Designing a nanobody against a Bacillaceae DNA alkylation repair protein

A surface that mixes charged and nonpolar side chains poses an awkward problem. Covering nonpolar groups tends to favor binding, but stripping water from nearby charges is costly unless they find suitable partners. The site considered here, on a DNA alkylation repair protein from Bacillaceae, is such a surface: largely helical, with proline, isoleucine and leucine lying among arginines and lysines.

The target sequence, which may be one domain of the protein, is: MNSYIQELVNVYSKHTDVEYAEWSKKYLRNQFEFLGIRSPIRRTLTKQFMKEHGLPTESNRKDIILMLWDLPEREYQKAALDILEKEKKNLCAEDMPWLVNLIVSK

The binder starts as this nanobody: QVQLVESGGGLVQAGGSLRLSCAASRSVSRLYYMGWYRQAPGKQRELVADIFDDGDTDYADSVKGRFTIARDNAKNTAYLQMNSLKPEDTAVYYCNAVIDNGSLEELWGQGTQVTVSS

This is the structural model for those sequences.
């Protein structure tokens, strides 16, 4: 697993709540898996992570976002969106096709 | 024990302004996140605005351009300036925070009523 992604997984794994994850899954009719991290905590962890570890480089940005998108738990797709928001000024026209495919896939 | 203390709610006419405050009751090691949520009768609680310790902010579309969130890190306080108020803004407004007190903790205030008359 990519070391950047492994560190994010390690950070999120310390704040999971199994009961909240099961409730979230049932609420969304089992369409998604969840870690069970409430949104204010998840967003705080993600900002701390980006501050400590930086943003993806131009050379690995697409790969990191796609890897997060392919993880089962919904919180990782939300993390990918947080990273993309921070990088929006660094995105170019060549990124649009794969970004559009991400948005329509989930 | 850390508590969030909200103030500044009340009754105001449409087009008016209010300023909400939310302060931590004791010093904390770090205050990472403060947010304002609101709940109108019969509706779900919704995010209004939030601010992180690095100054990043986010706003609900319905309040953009009218509301401004700010924080005073020295006082562990967040402010919500609400201008051009509409009857649709009537709700109980709740403060929310994420602090470091040995571990990450999420806190909620008790809520303050904002009522906007037409």
């Amino acid at each position: 697993m990519n070391s950047y992604i492994q560190e994010l997984v390690n950070v999120y794994s310390k704040h999971t709540d199994v009961e909240y994850a099961e409730w979230s899954k049932k609420y969304l009719r089992n369409q998604f898996e969840f870690l069970g991290i409430r949104s204010p905590i998840r967003r705080t962890l993600t900002k701390q992570f980006m501050k400590e570890h930086g943003l993806p480089t131009e050379s690995n940005r697409k790969d990191i976002i796609l890897m997060l998108w392919d993880l089962p738990e919904r919180e990782y797709q939300k993390a990918a969106l947080d990273i993309l928001e921070k990088e929006k000024k660094n995105l170019c026209a060549e990124d649009m096709p794969w970004l559009v495919n991400l948005i329509v896939s989930k | 024990q850390v508590q969030l203390v909200e103030s500044g709610g009340g009754l105001v006419q449409a087009g008016g302004s209010l300023r909400l405050s939310c302060a931590a009751s004791r010093s904390v090691s770090r205050l990472y996140y403060m947010g304002w949520y609101r709940q109108a009768p019969g509706k779900q609680r919704e995010l209004v605005a939030d601010i992180f310790d690095d100054g990043d902010t986010d706003y609900a579309d319905s309040v953009k351009g009218r509301f401004t969130i700010a924080r005073d890190n020295a006082k562990n306080t967040a402010y919500l300036q609400m201008n051009s108020l509409k009857p649709e803004d009537t709700a109980v407004y709740y403060c929310n925070a994420v602090i470091d007190n040995g571990s990450l903790e999420e806190l909620w205030g008790q809520g303050t009523q904002v009522t906007v008359s037409s």

Nothing here is measured, since every structure and every effect on binding is a computed prediction. Residues are numbered sequentially along each chain, without an antibody numbering scheme. Each trial edits the best binder so far, called the reference, and is compared with it.

At the start, all three binding loops take part. In CDR1, Y32 rests on target T44 and Y33 on target P40. In CDR2, F52 lies against target R43 and K47, while D50, D54 and D56 form salt bridges among target R43, K47 and K86. In CDR3, V98, L104 and E106 together cover target P40, I41, T44 and L45.

Trial 1 is E106K, and predicted binding strength is far lower than for the reference. The glutamate lies against target P40 and I41, whereas the lysine variant cannot be placed reliably. With target R38 nearby, charge repulsion is a plausible cause.

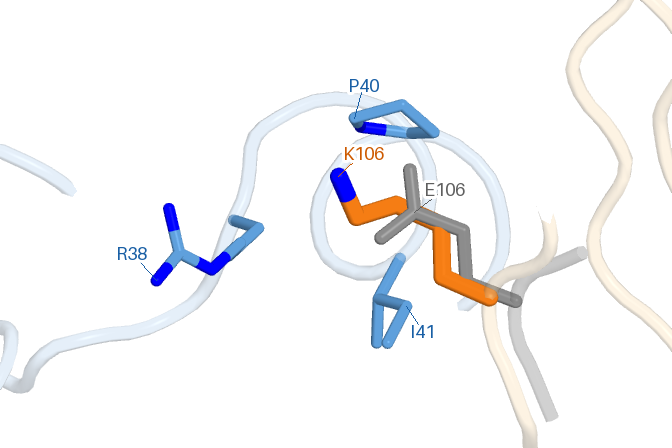
E106K beside target R38, P40 and I41, with the old side chain gray, the new one orange and target residues blue. These views use one predicted model apiece and draw its polar contacts as dashes; some don't hold up in repeat predictions, and the text doesn't count them.

Trial 2 is F52R+V98R, whose affinity is estimated to be far lower than that of the reference. Binder F52 contacts target R43 and K47, and binder V98 covers target P40, I41 and T44. With arginine at both positions, no dependable complex emerges. Long, positive side chains probably suit this basic surface poorly, though either edit could be responsible.

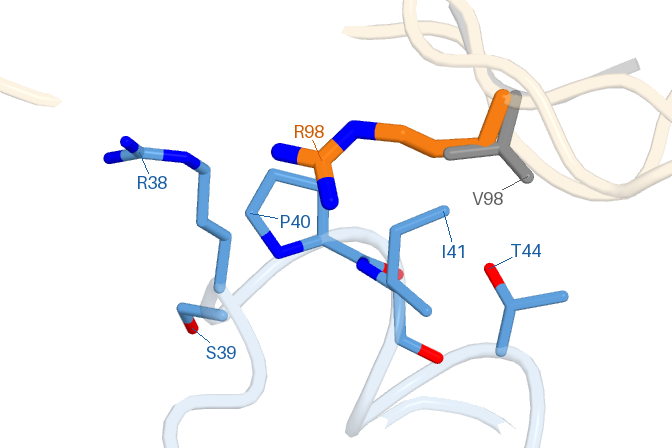
V98R, overlaid on the reference pose, with target R38, S39, P40, I41 and T44.

For trial 3, Y33L+N96I, we expect stronger binding than the reference's. Leucine keeps the tyrosine's contact with target P40, and isoleucine, like the asparagine before it, only grazes that proline. New contacts appear in the binder's framework: Y37 hydrogen-bonds to target S39, Q44 meets target Y27, and W108 rests on target P40. The pair may let the nanobody seat itself better. Both edits are carried forward into the new reference.

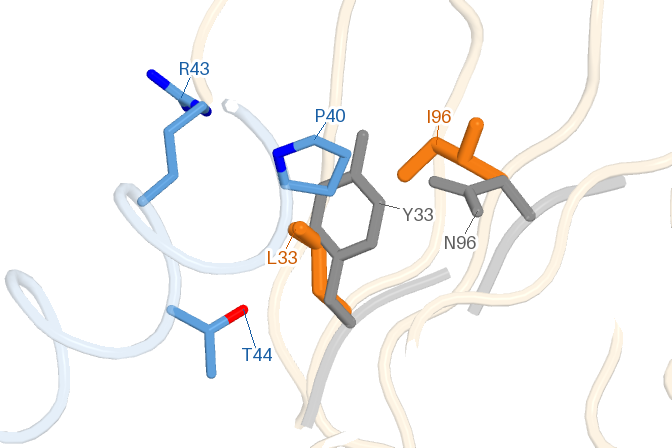
Y33L+N96I with target P40, R43 and T44.

In trial 4, V98Y+E106D, modelled binding strength falls far below the reference's. In the current reference, binder V98 still covers target P40, I41 and T44, while binder E106 touches target I41 and forms a salt bridge with target R38. The variant has no trustworthy placement. Aspartate preserves the charge, so the bulky tyrosine is the likelier culprit.

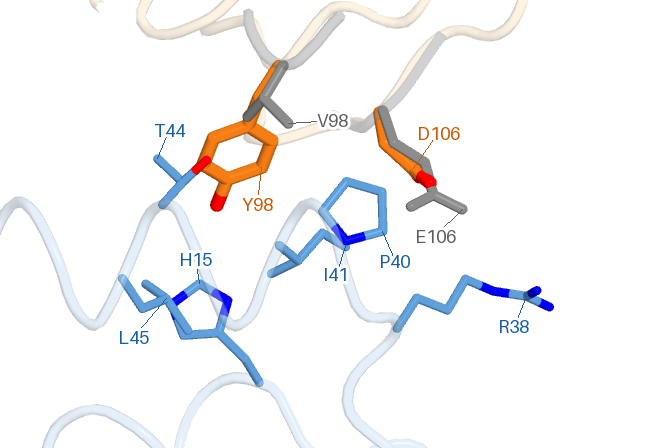
V98Y+E106D with target R38, P40, I41 and T44.

Trial 5, T57V+L104R, has an estimated affinity close to that of the reference. Binder position 57 loses a marginal contact with target K86. The arginine keeps leucine's packing against target I41 and L45 and adds hydrogen bonds to target T44 and Q48, as a hydrocarbon stem with a polar tip can. Losses elsewhere, including the bond from binder Y37 to target S39, may offset this. Neither edit is kept.

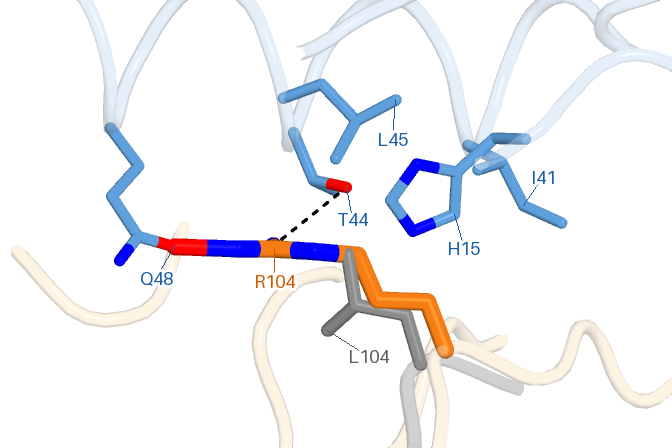
L104R with target I41, T44, L45 and Q48.

For trial 6, V98L+L104I, we expect much weaker binding than the reference's. Leucine at 98 touches the same target residues as valine, but isoleucine at 104 only skims target I41 and L45, where leucine sat firmly. The salt bridge to target R38 and the hydrogen bond to target S39 also disappear. Both edits preserve nonpolar character, which suggests that the problem is shape.

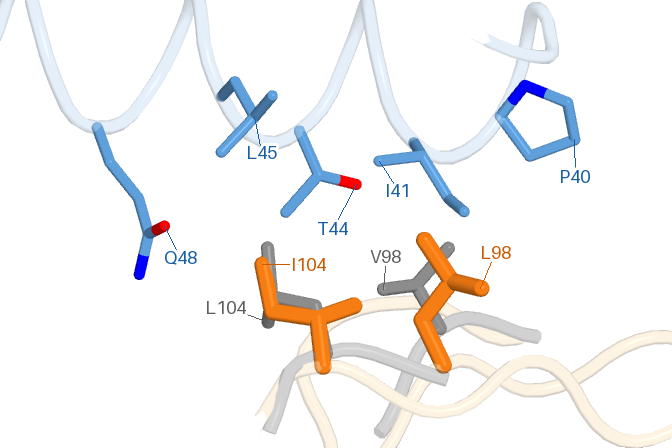
V98L+L104I with target P40, I41, T44, L45 and Q48.

Trial 7 is D54N+D56H, and predicted binding strength is lower than for the reference. Binder D54 pairs with target K47 and K51, and binder D56 with target K47 and K86. These salt bridges vanish, leaving asparagine brushing target K47 and histidine leaning on it. Losing both charges beside a lysine cluster may be the cost, or the histidine ring may fit poorly.

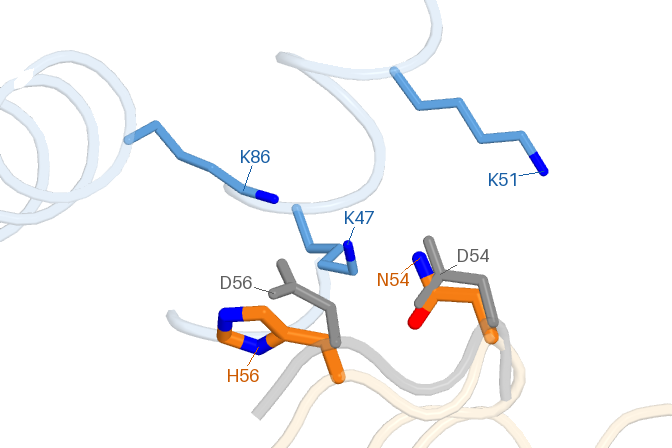
D54N+D56H with target K47, K51 and K86.

In trial 8, F52L+V98D, affinity is estimated to be far below that of the reference. The original side chains together cover target P40, I41, R43, T44 and K47, and the variant finds no convincing pose. One plausible reason is that aspartate at 98 would press a charge against nonpolar target P40 and I41, although F52L is not tested separately.

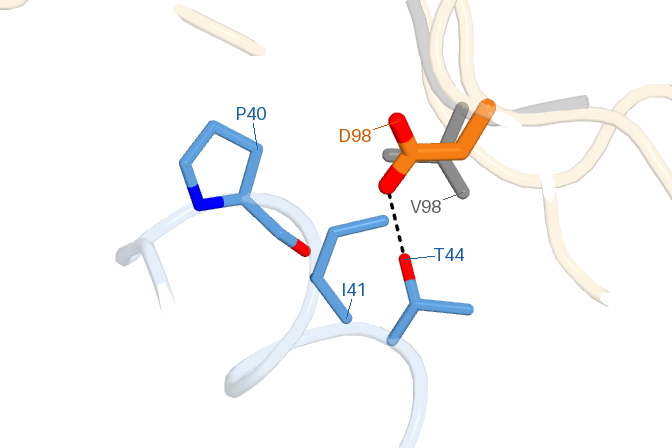
V98D with target P40, I41 and T44.

For trial 9, Y32V+D54N, we expect binding on par with the reference's. Valine makes only glancing contact with target T44, where tyrosine packed, and asparagine gives up the salt bridges to target K47 and K51. Neither the ring at 32 nor the charge at 54 appears essential, which points to D56H, or the combined loss of charge, in trial 7. The reference stays.

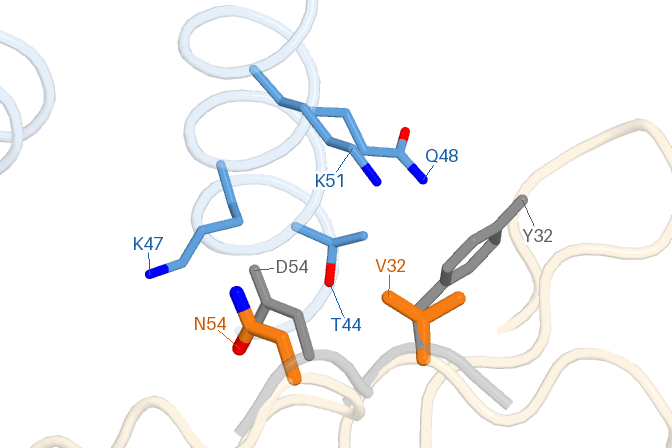
Y32V+D54N with target T44, K47, Q48 and K51.

Trial 10 is L33I+F52Y, and computed binding strength is level with the reference. Binder position 33 shifts from target P40 to T44, while binder I96 settles onto target P40. Tyrosine at 52 holds target K47 but lets go of target R43 and T44. Neighboring side chains seem able to share out this packing. The edits are not kept.

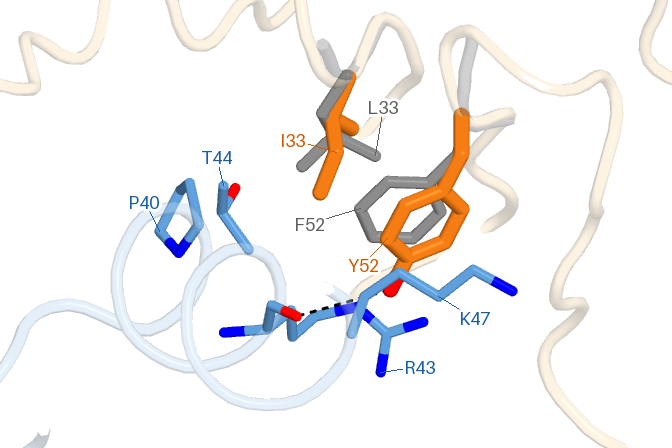
L33I+F52Y with target P40, R43, T44 and K47.

Trial 11, V98S+E105F, has an estimated affinity far lower than that of the reference. Binder V98 sits on target P40, I41 and T44, while binder E105 hardly reaches target I41. The variant cannot be positioned with confidence, so its contacts cannot tell us whether the smaller side chain, the added ring or the lost charge matters.

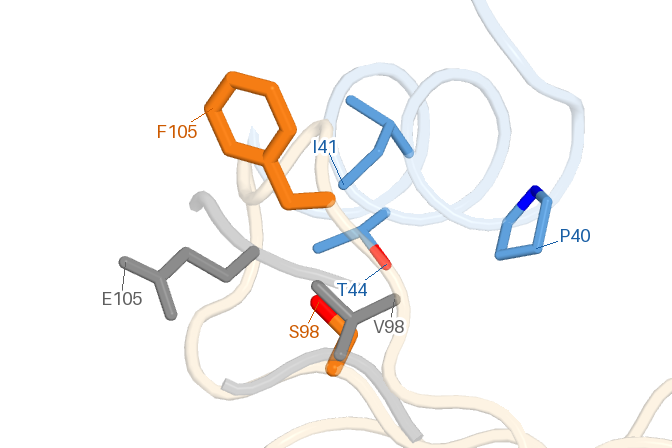
V98S+E105F, overlaid on the reference pose, with target P40, I41 and T44.

For trial 12, L33V+D56Y, we expect far weaker binding than the reference's. Valine loses leucine's hold on target P40 and only grazes target T44. Tyrosine lies against target K47 and K86 but cannot replace aspartate's salt bridges to them. Taken with trial 7, this suggests that a ring at 56 is unwelcome, though L33V may contribute.

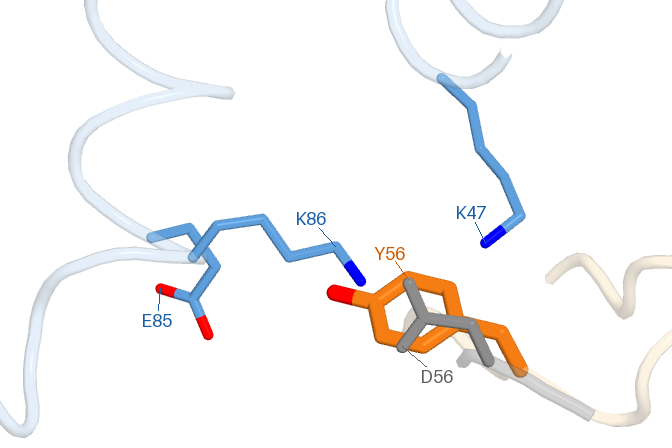
D56Y with target K47, E85 and K86.

In trial 13, Y32F+D50G, predicted binding strength is far lower than for the reference. Binder Y32 rests on target T44 and binder D50 pairs with target R43, but the variant yields no reliable complex. Since position 32 accepts valine in trial 9, suspicion falls on D50G, which removes the arginine's partner and may also loosen the backbone.

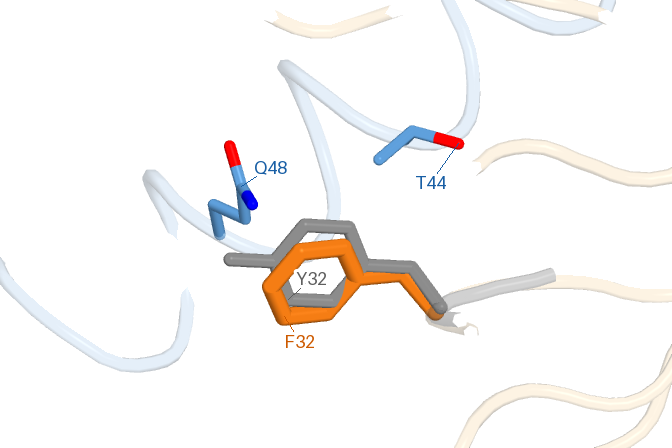
Y32F, overlaid on the reference pose, with target T44 and Q48.

Trial 14 is V98F+E106V, whose affinity is estimated to be much lower than that of the reference. Again there is no credible pose. Phenylalanine may crowd target P40, I41 and T44, where valine fits, and valine at 106 cannot form glutamate's salt bridge with target R38. The two effects cannot be separated here.

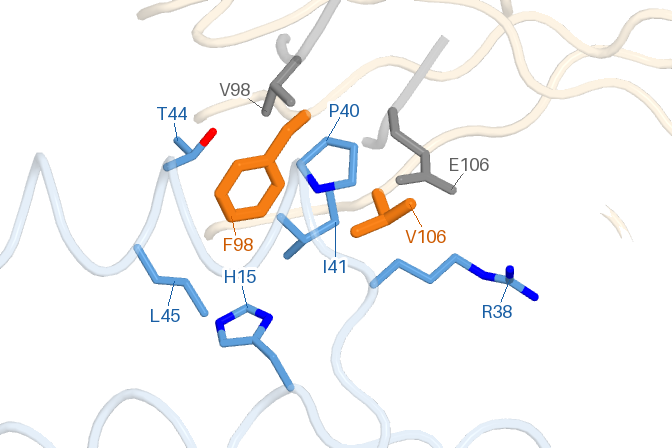
V98F+E106V with target R38, P40, I41 and T44.

For trial 15, V98S alone, we expect binding on par with the reference's. Serine gives up valine's contacts with target P40 and I41 but hydrogen-bonds to target T44, perhaps compensating for those and for lost framework contacts with target Y27 and S39. Position 98 therefore accepts a small polar residue, and the drop in trial 11 seems to involve E105F, alone or in combination. Valine is retained.

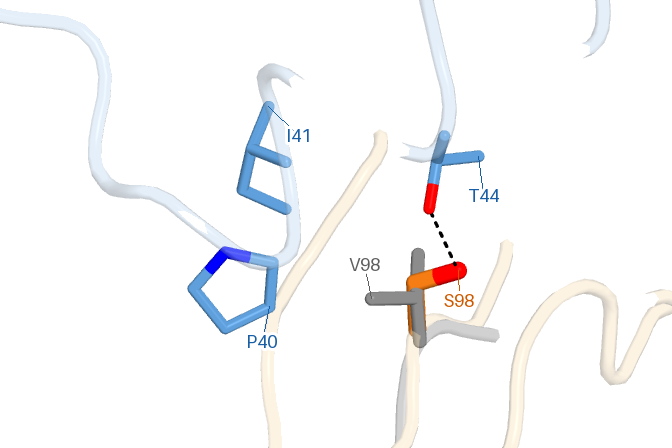
V98S with target P40, I41 and T44.

Trial 16 is L33N+D56S, and modelled binding strength is level with the reference. Asparagine only brushes target P40, but binder I96 closes onto that proline. Serine trades the salt bridges to target K47 and K86 for a hydrogen bond to target K47, so a small polar group can apparently stand in for the acid. The reference is unchanged.

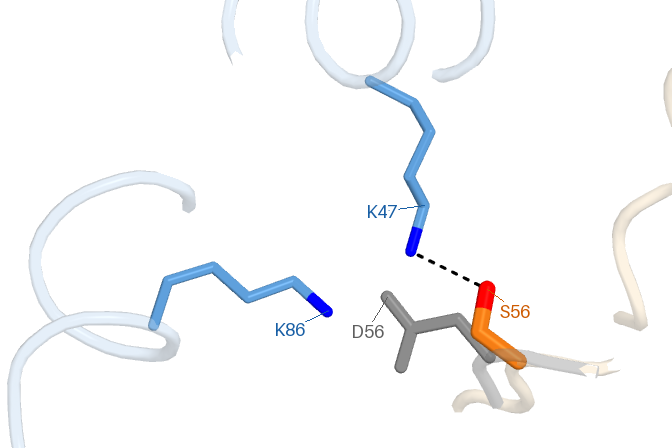
D56S with target K47 and K86.

Trial 17, Y32Q+E106D, has an estimated affinity higher than that of the reference. Glutamine keeps tyrosine's contact with target T44 and adds a hydrogen bond to target Q48. The shorter acid at 106 still pairs with target R38 and touches target I41, and now joins binder I96 against target P40. These gains seem to outweigh a lost hydrogen bond to target Y27 and a lost salt bridge to target K51. Both edits are carried forward, with neither isolated as the cause, and V98Y looks more clearly at fault in trial 4.

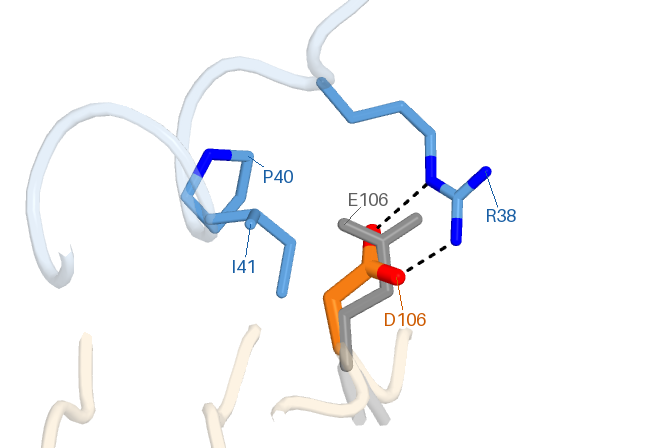
E106D with target R38, P40 and I41.

For trial 18, F52P, we expect stronger binding than the reference's. Phenylalanine spans target R43, T44 and K47, whereas proline touches only the lysine, and its neighbors rearrange. Binder L33 moves from target P40 to K47, binder D50 gains a salt bridge to target K47 as binder D56 loses its own, and binder D54 switches from target K47 to K51. The compact, rigid proline may reshape CDR2 to match these charges better. The edit is kept.

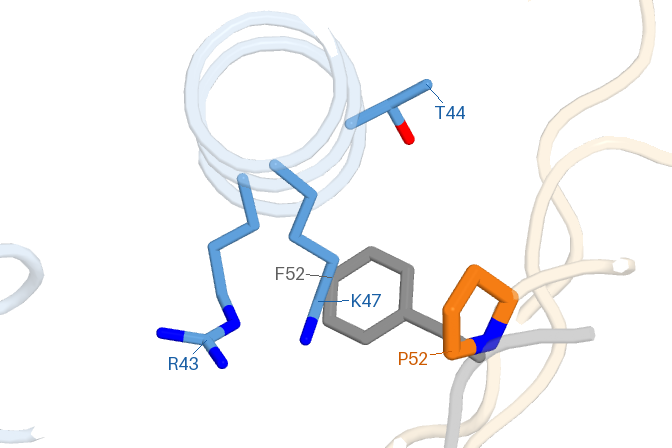
F52P with target R43, T44 and K47.

The best design overall carries Y32Q+Y33L+F52P+N96I+E106D. Its complex is modelled with confidence, and it is predicted to bind far more strongly than the starting nanobody.

Its sequence is: QVQLVESGGGLVQAGGSLRLSCAASRSVSRLQLMGWYRQAPGKQRELVADIPDDGDTDYADSVKGRFTIARDNAKNTAYLQMNSLKPEDTAVYYCIAVIDNGSLEDLWGQGTQVTVSS

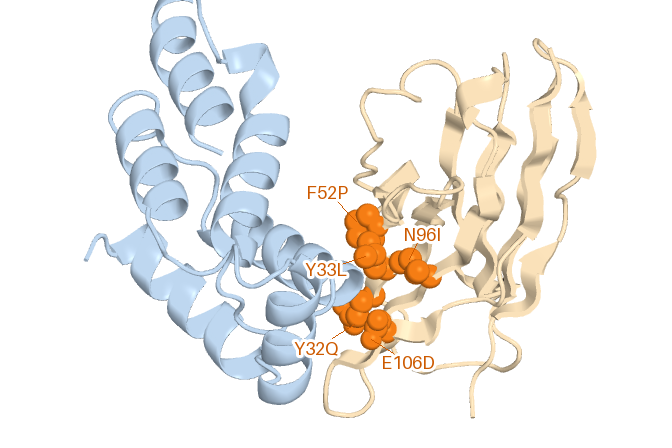
The whole final complex, with the target pale blue, the binder pale orange and the side chains that differ from the start as orange spheres.

The predictions favor a binder that fits closely over the target's nonpolar patch and offers acids to the surrounding basic residues. Binder I96, V98 and framework Y37 and W108 gather around target P40, while binder L104 covers target I41 and L45. Position 98 does best small and uncharged, as valine or serine. Position 104 accepts leucine or arginine, and positions 32 and 33 tolerate several side chains, with glutamine and leucine in the best design.

Around that patch, the predictions favor an acid at binder 106 for target R38, aspartate at binder 50 for target R43 and K47, and proline at binder 52. Position 56 suits a small acidic or polar residue, while the charge at 54 appears dispensable. Binder D58 also pairs with target R43, K47 and K86, though no trial tests it. The predictions argue against lysine at 106 and, on the less certain evidence of paired edits, against bulk or charge at 98, rings at 56, phenylalanine at 105 and removal of the acid at 50.